A binder at this site must cover greasy side chains set among charged and polar groups, on a surface made largely of strands and loops. Any polar group it buries gives up water and needs another partner. The target is a DUF2087 domain-containing protein from Mycoplasmatota, and the binder is a nanobody.

Target sequence: MKFDISDDDFNAFLETYVLSRTPLKFKEVPAKEKRKYMMLCMIIHHIDPTKIYHEFELNDILKPMVDDYVMIRRYLVDYGFLNREIDGSKYWVDCDLTEYSKFNKA

Starting nanobody: QVQLVESGGGSVQAGGSLRLSCAASGNVSNIKRIGWFRQAPGKEREGVAALLIKYGIPYYADSVKGRFTVSLDNAKNTVYLQMNSLKPEDTALYYCAALYREYDDSSGRFYPKYYWGQGTQVTVSA

Predicted starting complex, target first:
């Protein structure tokens, strides 16, 4: 993991930035990088690691979660959660989801 | 370059088992991920299982969890898909695909690209 995230850090993030967990929805994209990272750690569990996505399919998953879903899609790639083909047409999970298991729980 | 050869398809009754093989040859050191996909008639191709080679971490579609197991034989460069408790809805053409890091001369960078096998048919009768 990029950051050392305590349970207190995550609980504070949940209270401040998460509107709903079922369905997953965020108030806004956090300004601070550690909080953005926690948001990405939650989102990755909603992306099927066996699928290859067209960009529009991935957008359809992200759009209900946050207003600036394009920014989040880019962060998911930049932080190494997803990877993509050179032309940007296809995306897939490129990380060990077990590293982020604590962000998948209530 | 890498070549993928699937084998092990066939016909089986519901509740039966099959083991698919995906043998990789050529420059296999650049393979990052091997995935199993399937396509039933009139449906889109869907992901079934994936294996991240570096970590040995498997992933499964919800529809096959607990029934299918992916594994790797490093000595043979072969990925297996063990399919147990087969159902008629598992009937499909099964493909393996390798995520290969390919060098692009024009950019001087490595880029990921999927290479596909030709597929092997699995038929499960009621």
């Amino acid at each position: 993991m990029k950051f050392d995230i305590s349970d207190d850090d995550f609980n504070a993030f949940l209270e401040t930035y998460v509107l709903s967990r079922t369905p997953l929805k965020f108030k806004e994209v956090p300004a601070k990088e550690k909080r953005k990272y926690m948001m990405l750690c939650m989102i990755i569990h909603h992306i099927d690691p066996t699928k290859i996505y067209h960009e529009f399919e991935l957008n359809d998953i992200l759009k209900p979660m946050v207003d600036d879903y394009v920014m989040i899609r880019r962060y998911l790639v930049d932080y190494g959660f997803l990877n993509r083909e050179i032309d940007g047409s296809k995306y897939w999970v490129d990380c060990d989801l077990t590293e982020y298991s604590k962000f998948n729980k209530a | 370059q890498v070549q993928l050869v699937e084998s092990g398809g066939g016909s089986v009754q519901a509740g039966g088992s099959l083991r698919l093989s995906c043998a990789a040859s050529g420059n296999v050191s650049n393979i990052k991920r091997i995935g199993w996909f399937r396509q039933a008639p009139g449906k889109e191709r869907e992901g079934v299982a994936a294996l991240l080679i570096k970590y040995g971490i498997p992933y499964y579609a919800d529809s096959v969890k607990g029934r299918f197991t992916v594994s790797l034989d490093n000595a043979k460069n072969t990925v297996y898909l063990q399919m147990n408790s087969l159902k008629p809805e598992d009937t499909a053409l099964y493909y393996c695909a390798a995520l290969y890091r390919e060098y692009d001369d024009s950019s001087g960078r490595f880029y990921p690209k999927y290479y596909w096998g030709q597929g092997t048919q699995v038929t499960v009768s009621a």

All structures and binding changes here are computed predictions, not measurements. Numbering is sequential along each chain and follows no antibody scheme. Every swap is in the nanobody, and each mutant is compared with the parent sequence, the best design so far.

## Mutant 1: K54R

Lys54, in CDR2, has no steady contact with the target. What does K54R do to the interaction?

Prediction: Nothing notable; the interaction holds. Arginine keeps the positive charge and also finds no partner. A like-charge approach between framework Glu44 and target Glu57 disappears without evident benefit, and the parent stays.

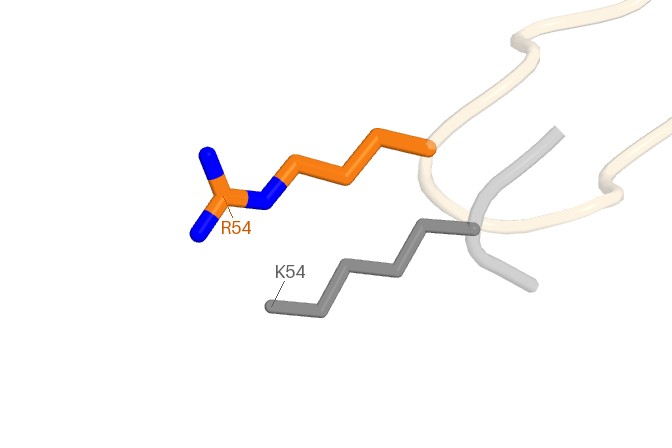
K54R, with no target residue near enough to draw; close-ups show the old side chain in gray, the new in orange and target residues in blue. Only one of the repeated predictions is pictured each time, with dashes for its possible hydrogen bonds; the text follows the consensus of the predictions, so the two can differ.

## Mutant 2: I57V

Ile57, in CDR2, rests against target Asp96. If I57V were built, would it beat the parent sequence?

Prediction: Most likely, yes, and it becomes the parent. Valine keeps the same contact with one carbon fewer. A smaller greasy group may sit more comfortably beside the acid, though the contacts do not explain the gain.

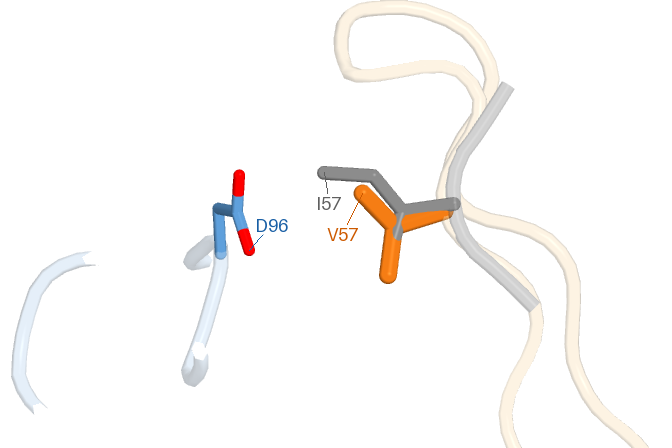
I57V beside target Asp96.

## Mutant 3: Y59W

Tyr59, in CDR2, lies against target Pro49 and Leu97 and hydrogen-bonds to the target backbone at Cys95 and Leu97. Does Y59W tend to improve or spoil binding?

Prediction: It tends to spoil it badly, leaving no reliable model of the complex. Tryptophan is bulkier and lacks the hydroxyl, so it probably cannot reproduce tyrosine's fit.

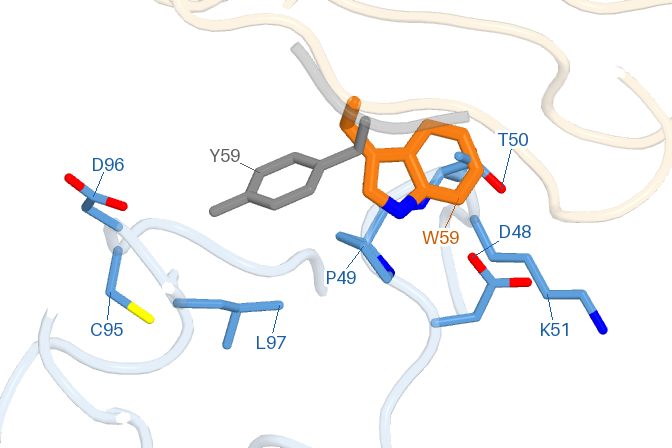
Y59W overlaid on the parent's pose, near target Pro49, Cys95 and Leu97.

## Mutant 4: Y55L

Tyr55, in CDR2, covers target Cys95 and Asp96. Is Y55L a swap you would regret ordering?

Prediction: Probably; binding gets far worse, and no convincing arrangement emerges. A purely nonpolar side chain may be a poor match for this acidic loop.

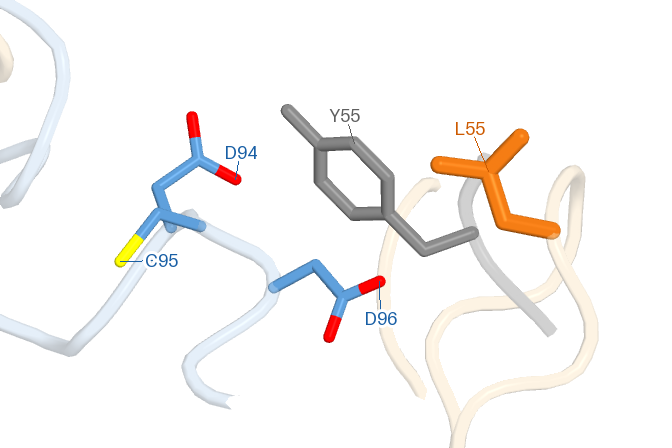
Y55L overlaid on the parent's pose, near target Asp94, Cys95 and Asp96.

## Mutant 5: L52M

Leu52, in CDR2, nestles against target Asp94 and Cys95. Does L52M compromise recognition?

Prediction: Yes, severely; the nanobody can no longer be placed with confidence. Methionine is also hydrophobic but longer and unbranched, which suggests that shape matters here.

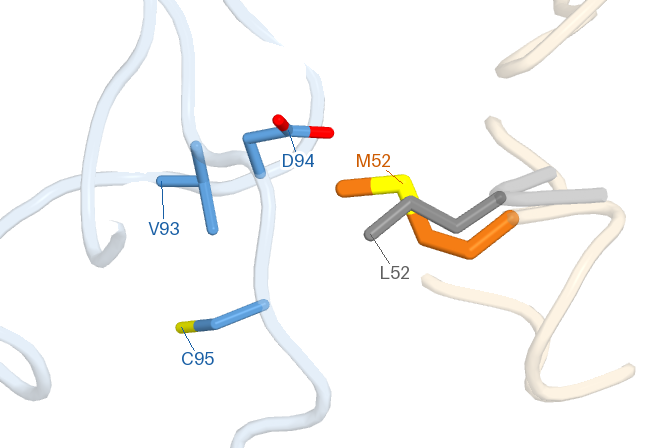
L52M near target Val93, Asp94 and Cys95.

## Mutant 6: Y114K

Tyr114, in CDR3, contacts target Ile52 and Trp92. What does Y114K do to the interaction?

Prediction: It loosens it greatly, and the binding geometry becomes uncertain. Lysine brings a charge to two hydrophobic partners, which would likely offer little in return for the water it sheds.

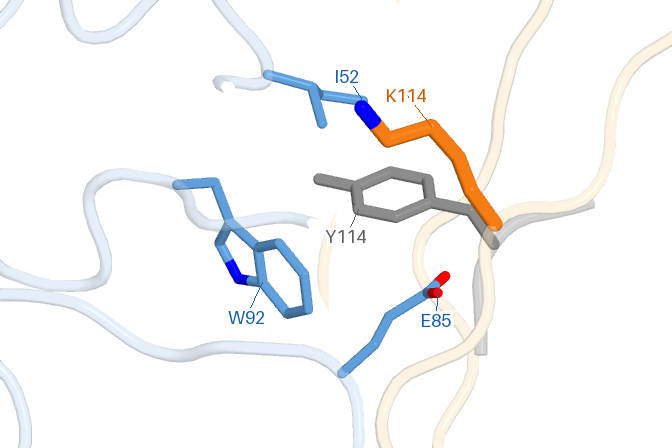
Y114K overlaid on the parent's pose, near target Ile52, Glu85 and Trp92.

## Mutant 7: L52F

The nanobody's Leu52 still touches target Asp94 and Cys95. Would L52F outdo the parent sequence?

Prediction: Probably not; it would fall far short, with no dependable pose. Neither a ring nor methionine's chain replaces leucine, so the space may suit only a compact side chain.

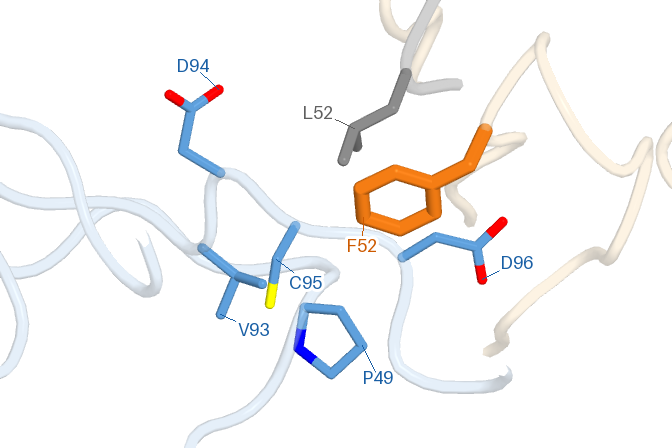
L52F near target Val93, Asp94 and Cys95.

## Mutant 8: R33F

Arg33, in CDR1, hydrogen-bonds to the target backbone at Pro49 and Val93 and leans on target Trp92. Does R33F help or harm binding?

Prediction: It harms it greatly, and no trustworthy complex results. Phenylalanine's ring cannot donate hydrogen bonds, so those backbone groups presumably lose their partner.

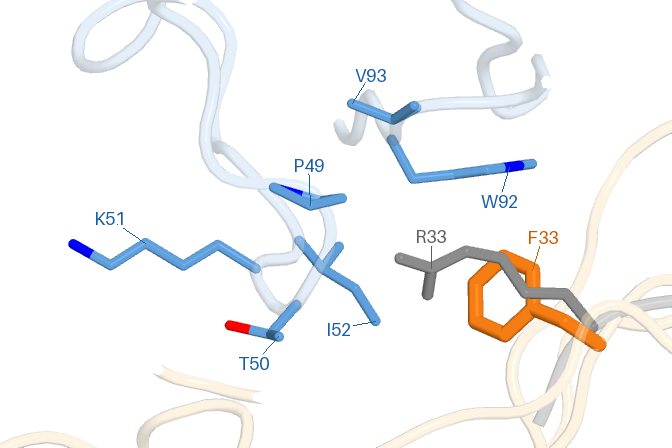
R33F overlaid on the parent's pose, near target Pro49, Trp92 and Val93.

## Mutant 9: Y55F

The ring of the nanobody's Tyr55 lies over target Cys95 and Asp96. Would you regret ordering Y55F?

Prediction: Probably; binding is much worse, with no settled placement. Only the hydroxyl is removed, so, as with leucine, lost polarity may be the cause. The parent shows no steady hydrogen bond here to confirm that.

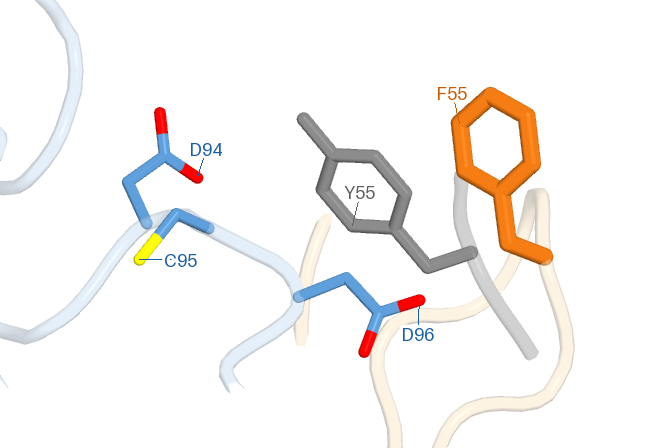
Y55F overlaid on the parent's pose, near target Asp94, Cys95 and Asp96.

## Mutant 10: P112N

Pro112, in CDR3, sits against target Trp92. Does P112N compromise recognition?

Prediction: No, recognition improves, and the swap is carried forward. Asparagine keeps that contact and hydrogen-bonds to target Asn83 and the backbone of target Arg84, while the nanobody's Arg33 loses its bond to target Val93. The amide plausibly helps by pairing with the polar strand beside the tryptophan.

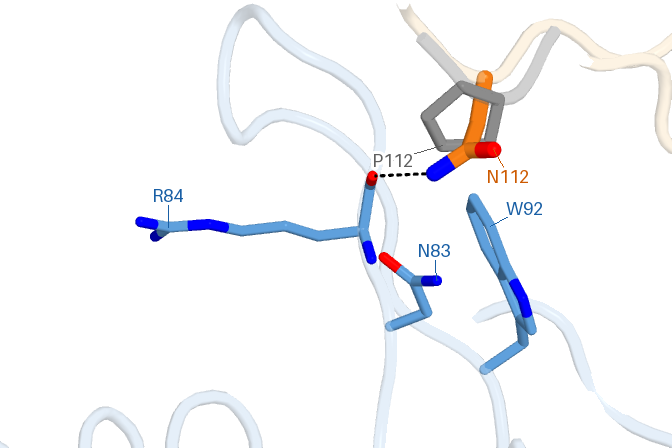
P112N with target Asn83, Arg84 and Trp92.

## Mutant 11: P58T

Pro58, in CDR2, makes no lasting target contact. How does P58T affect the interaction?

Prediction: It tightens it, giving a new parent. Threonine makes no steady contact either, but the nanobody's Tyr55 now touches target Asp94 and hydrogen-bonds to its backbone, while its Leu52 leaves target Cys95. Removing proline's constraint may let CDR2 settle differently.

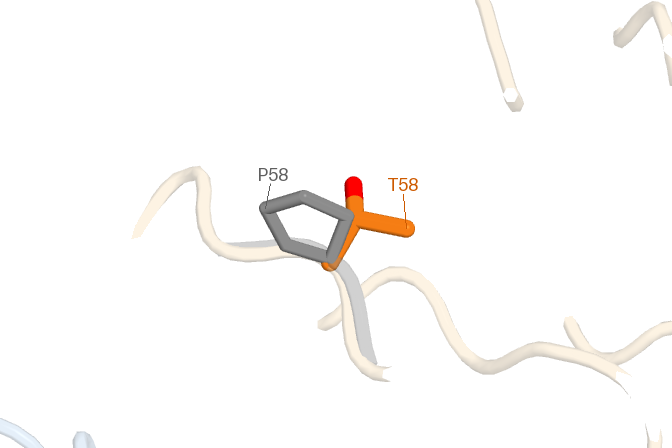
P58T, with no target residue close enough to draw.

## Mutant 12: Y114I

The nanobody's Tyr114 lies across target Ile52 and Trp92. If built, would Y114I beat the parent sequence?

Prediction: Probably not; they would be even, so tyrosine stays. Isoleucine keeps both partners, reaches target Glu85 and Lys90, and makes a backbone hydrogen bond to that glutamate. The nanobody's Arg33 and Leu52 regain target Val93 and Cys95, respectively. Hydrophobic cover appears sufficient without a ring, and the extra contacts bring no net gain.

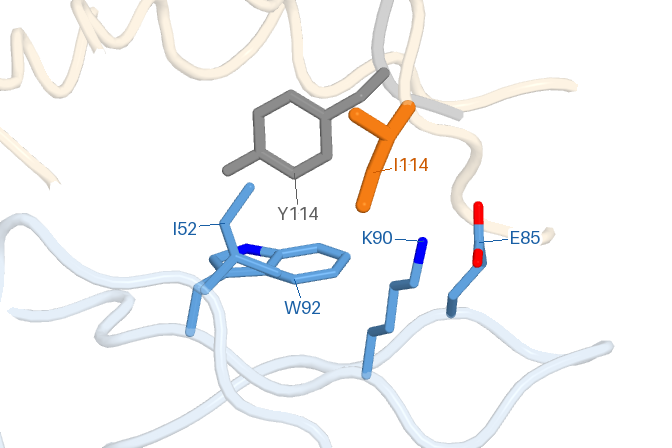
Y114I among target Ile52, Glu85, Lys90 and Trp92.

## Mutant 13: R33K

The nanobody's Arg33 now bonds to the backbone of target Pro49 and touches target Trp92. Does R33K tend to improve or spoil binding?

Prediction: It tends to spoil it. Lysine bonds to the target backbone at Pro49 and Val93 but misses Trp92. In CDR2, Leu52 regains target Cys95, while Tyr55 loses its hold on target Asp94. Charge alone seems insufficient; arginine's broad, flat tip may fit better.

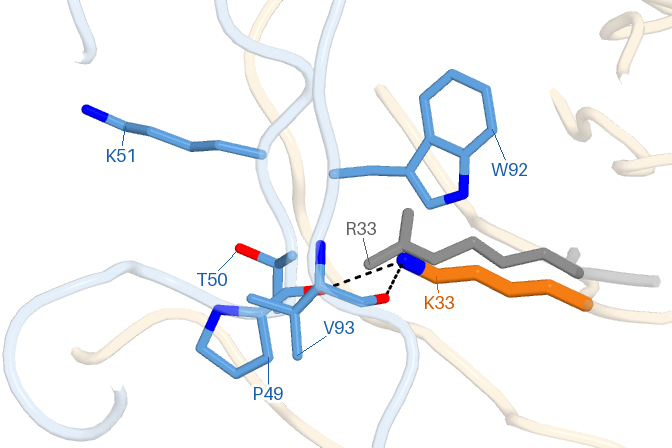
R33K with target Pro49, Trp92 and Val93.

## Mutant 14: Y114W

Target Ile52 and Trp92 remain the partners of the nanobody's Tyr114. Is Y114W an order you would regret?

Prediction: No, it improves binding and joins the parent sequence. Tryptophan meets the same two residues, and its larger ring system probably covers them more fully. Elsewhere in the nanobody, Arg33 recovers its bond to target Val93 and Tyr111 loses touch with target Ile86.

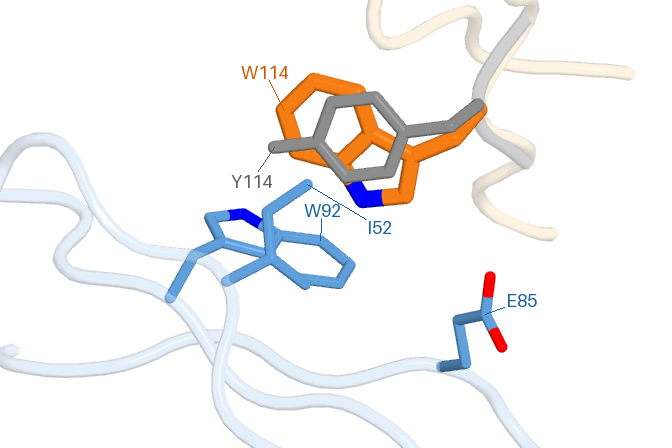
Y114W with target Ile52, Glu85 and Trp92.

## Mutant 15: Y55T

The nanobody's Tyr55 now spans target Asp94, Cys95 and Asp96, bonding to the backbone of the first. Does Y55T compromise recognition?

Prediction: Yes, recognition suffers. Threonine holds no steady contact, and the nanobody's Leu52 also loses target Asp94. Threonine offers a hydroxyl but is probably too short to reach the loop.

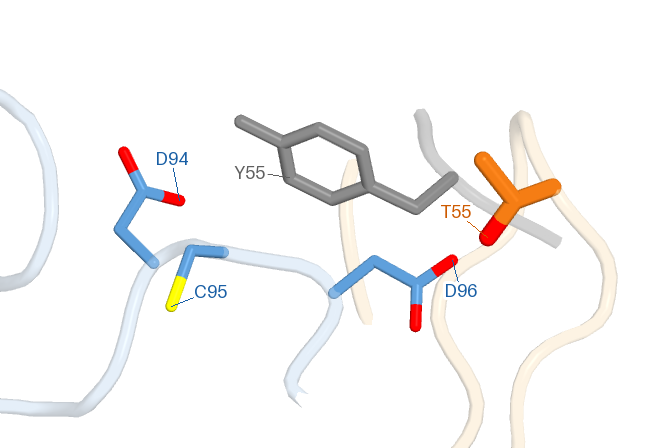
Y55T near target Asp94, Cys95 and Asp96.

## Mutant 16: Y55K

The parent keeps Tyr55, with its hydrogen bond and its cover of the target loop from Asp94 to Asp96. What does Y55K do to the interaction?

Prediction: Little; the interaction holds, and the parent is unchanged. Lysine touches only target Cys95. Attraction to the nearby aspartates may offset the lost contacts, though no salt bridge appears. Length with a polar tip would fit all the results here, but leucine and phenylalanine were tried in an earlier parent.

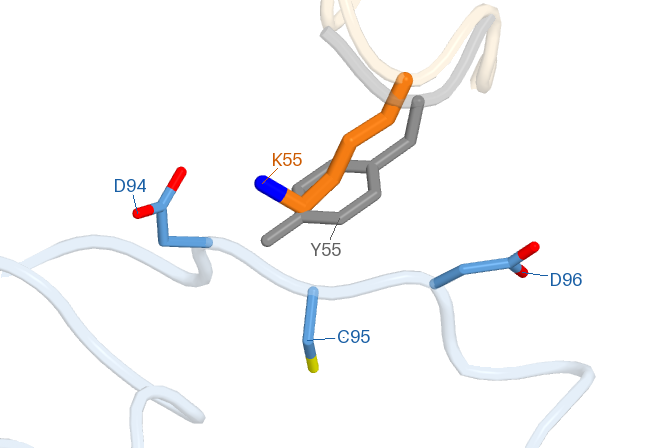
Y55K near target Asp94, Cys95 and Asp96.

## Mutant 17: Y59W

The nanobody's Tyr59 still contacts target Pro49 and Leu97 and bonds to the target backbone at Cys95 and Leu97. Would Y59W, made in the present parent, come out ahead?

Prediction: Probably not; it would fall far behind, again without a credible complex. The same result in two backgrounds suggests a local need for tyrosine's size and hydroxyl.

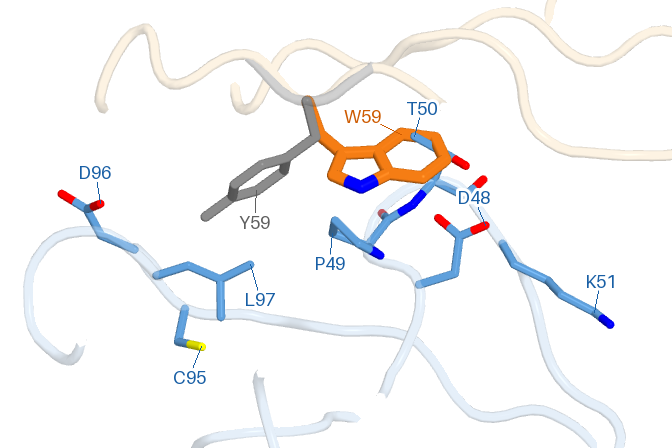
Y59W overlaid on the present parent's pose, near target Pro49, Cys95 and Leu97.

## Mutant 18: D104S

Asp104, in CDR3, has no stable contact with the target. Does D104S tend to improve or spoil binding?

Prediction: It seems to do neither, and is not kept. Serine finds no partner either, so this charge probably matters little to the interface.

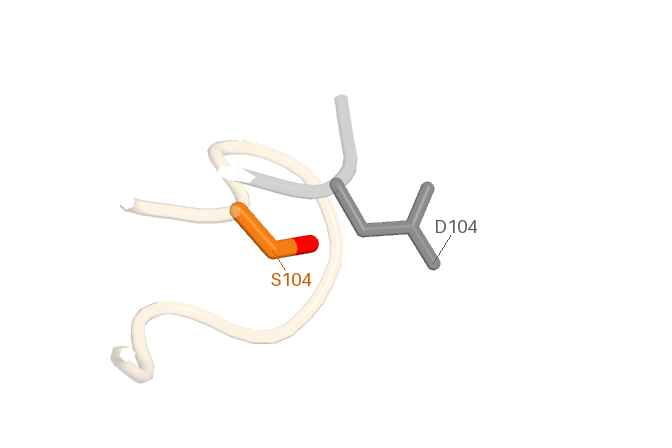
D104S, with no target residue within drawing range.

## What the target asks for

The best design is I57V/P58T/P112N/Y114W, predicted to bind far better than the starting nanobody, with a confidently modelled interface.

Final nanobody: QVQLVESGGGSVQAGGSLRLSCAASGNVSNIKRIGWFRQAPGKEREGVAALLIKYGVTYYADSVKGRFTVSLDNAKNTVYLQMNSLKPEDTALYYCAALYREYDDSSGRFYNKWYWGQGTQVTVSA

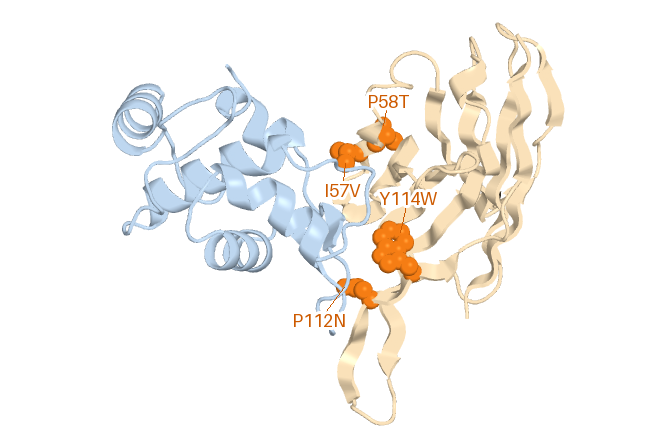
The whole final complex, with the target pale blue, the nanobody pale orange and side chains that differ from the start as orange spheres.

The predictions favor hydrophobic cover over target Ile52 and Trp92. Tryptophan does best among the residues tried at nanobody position 114, supported by CDR3 Leu99 and framework Phe37 and Trp116, which were never varied. Asparagine is preferred to proline at nanobody position 112, although the final model shows only its contact with target Trp92, so its hydrogen bonds are an uncertain explanation.

Along the target backbone at Pro49 and from Val93 to Leu97, the predictions favor hydrogen-bonding partners of the right shape: the nanobody's Arg33, Tyr59 and Tyr55, with lysine a level alternative to the last. In the rest of CDR2, they favor compact Leu52 and Val57, and threonine over proline at 58.

The nanobody swaps predicted to cost binding, and so to avoid, are lysine at 114, lysine or phenylalanine at 33, tryptophan at 59, methionine or phenylalanine at 52, and short or wholly nonpolar side chains at 55.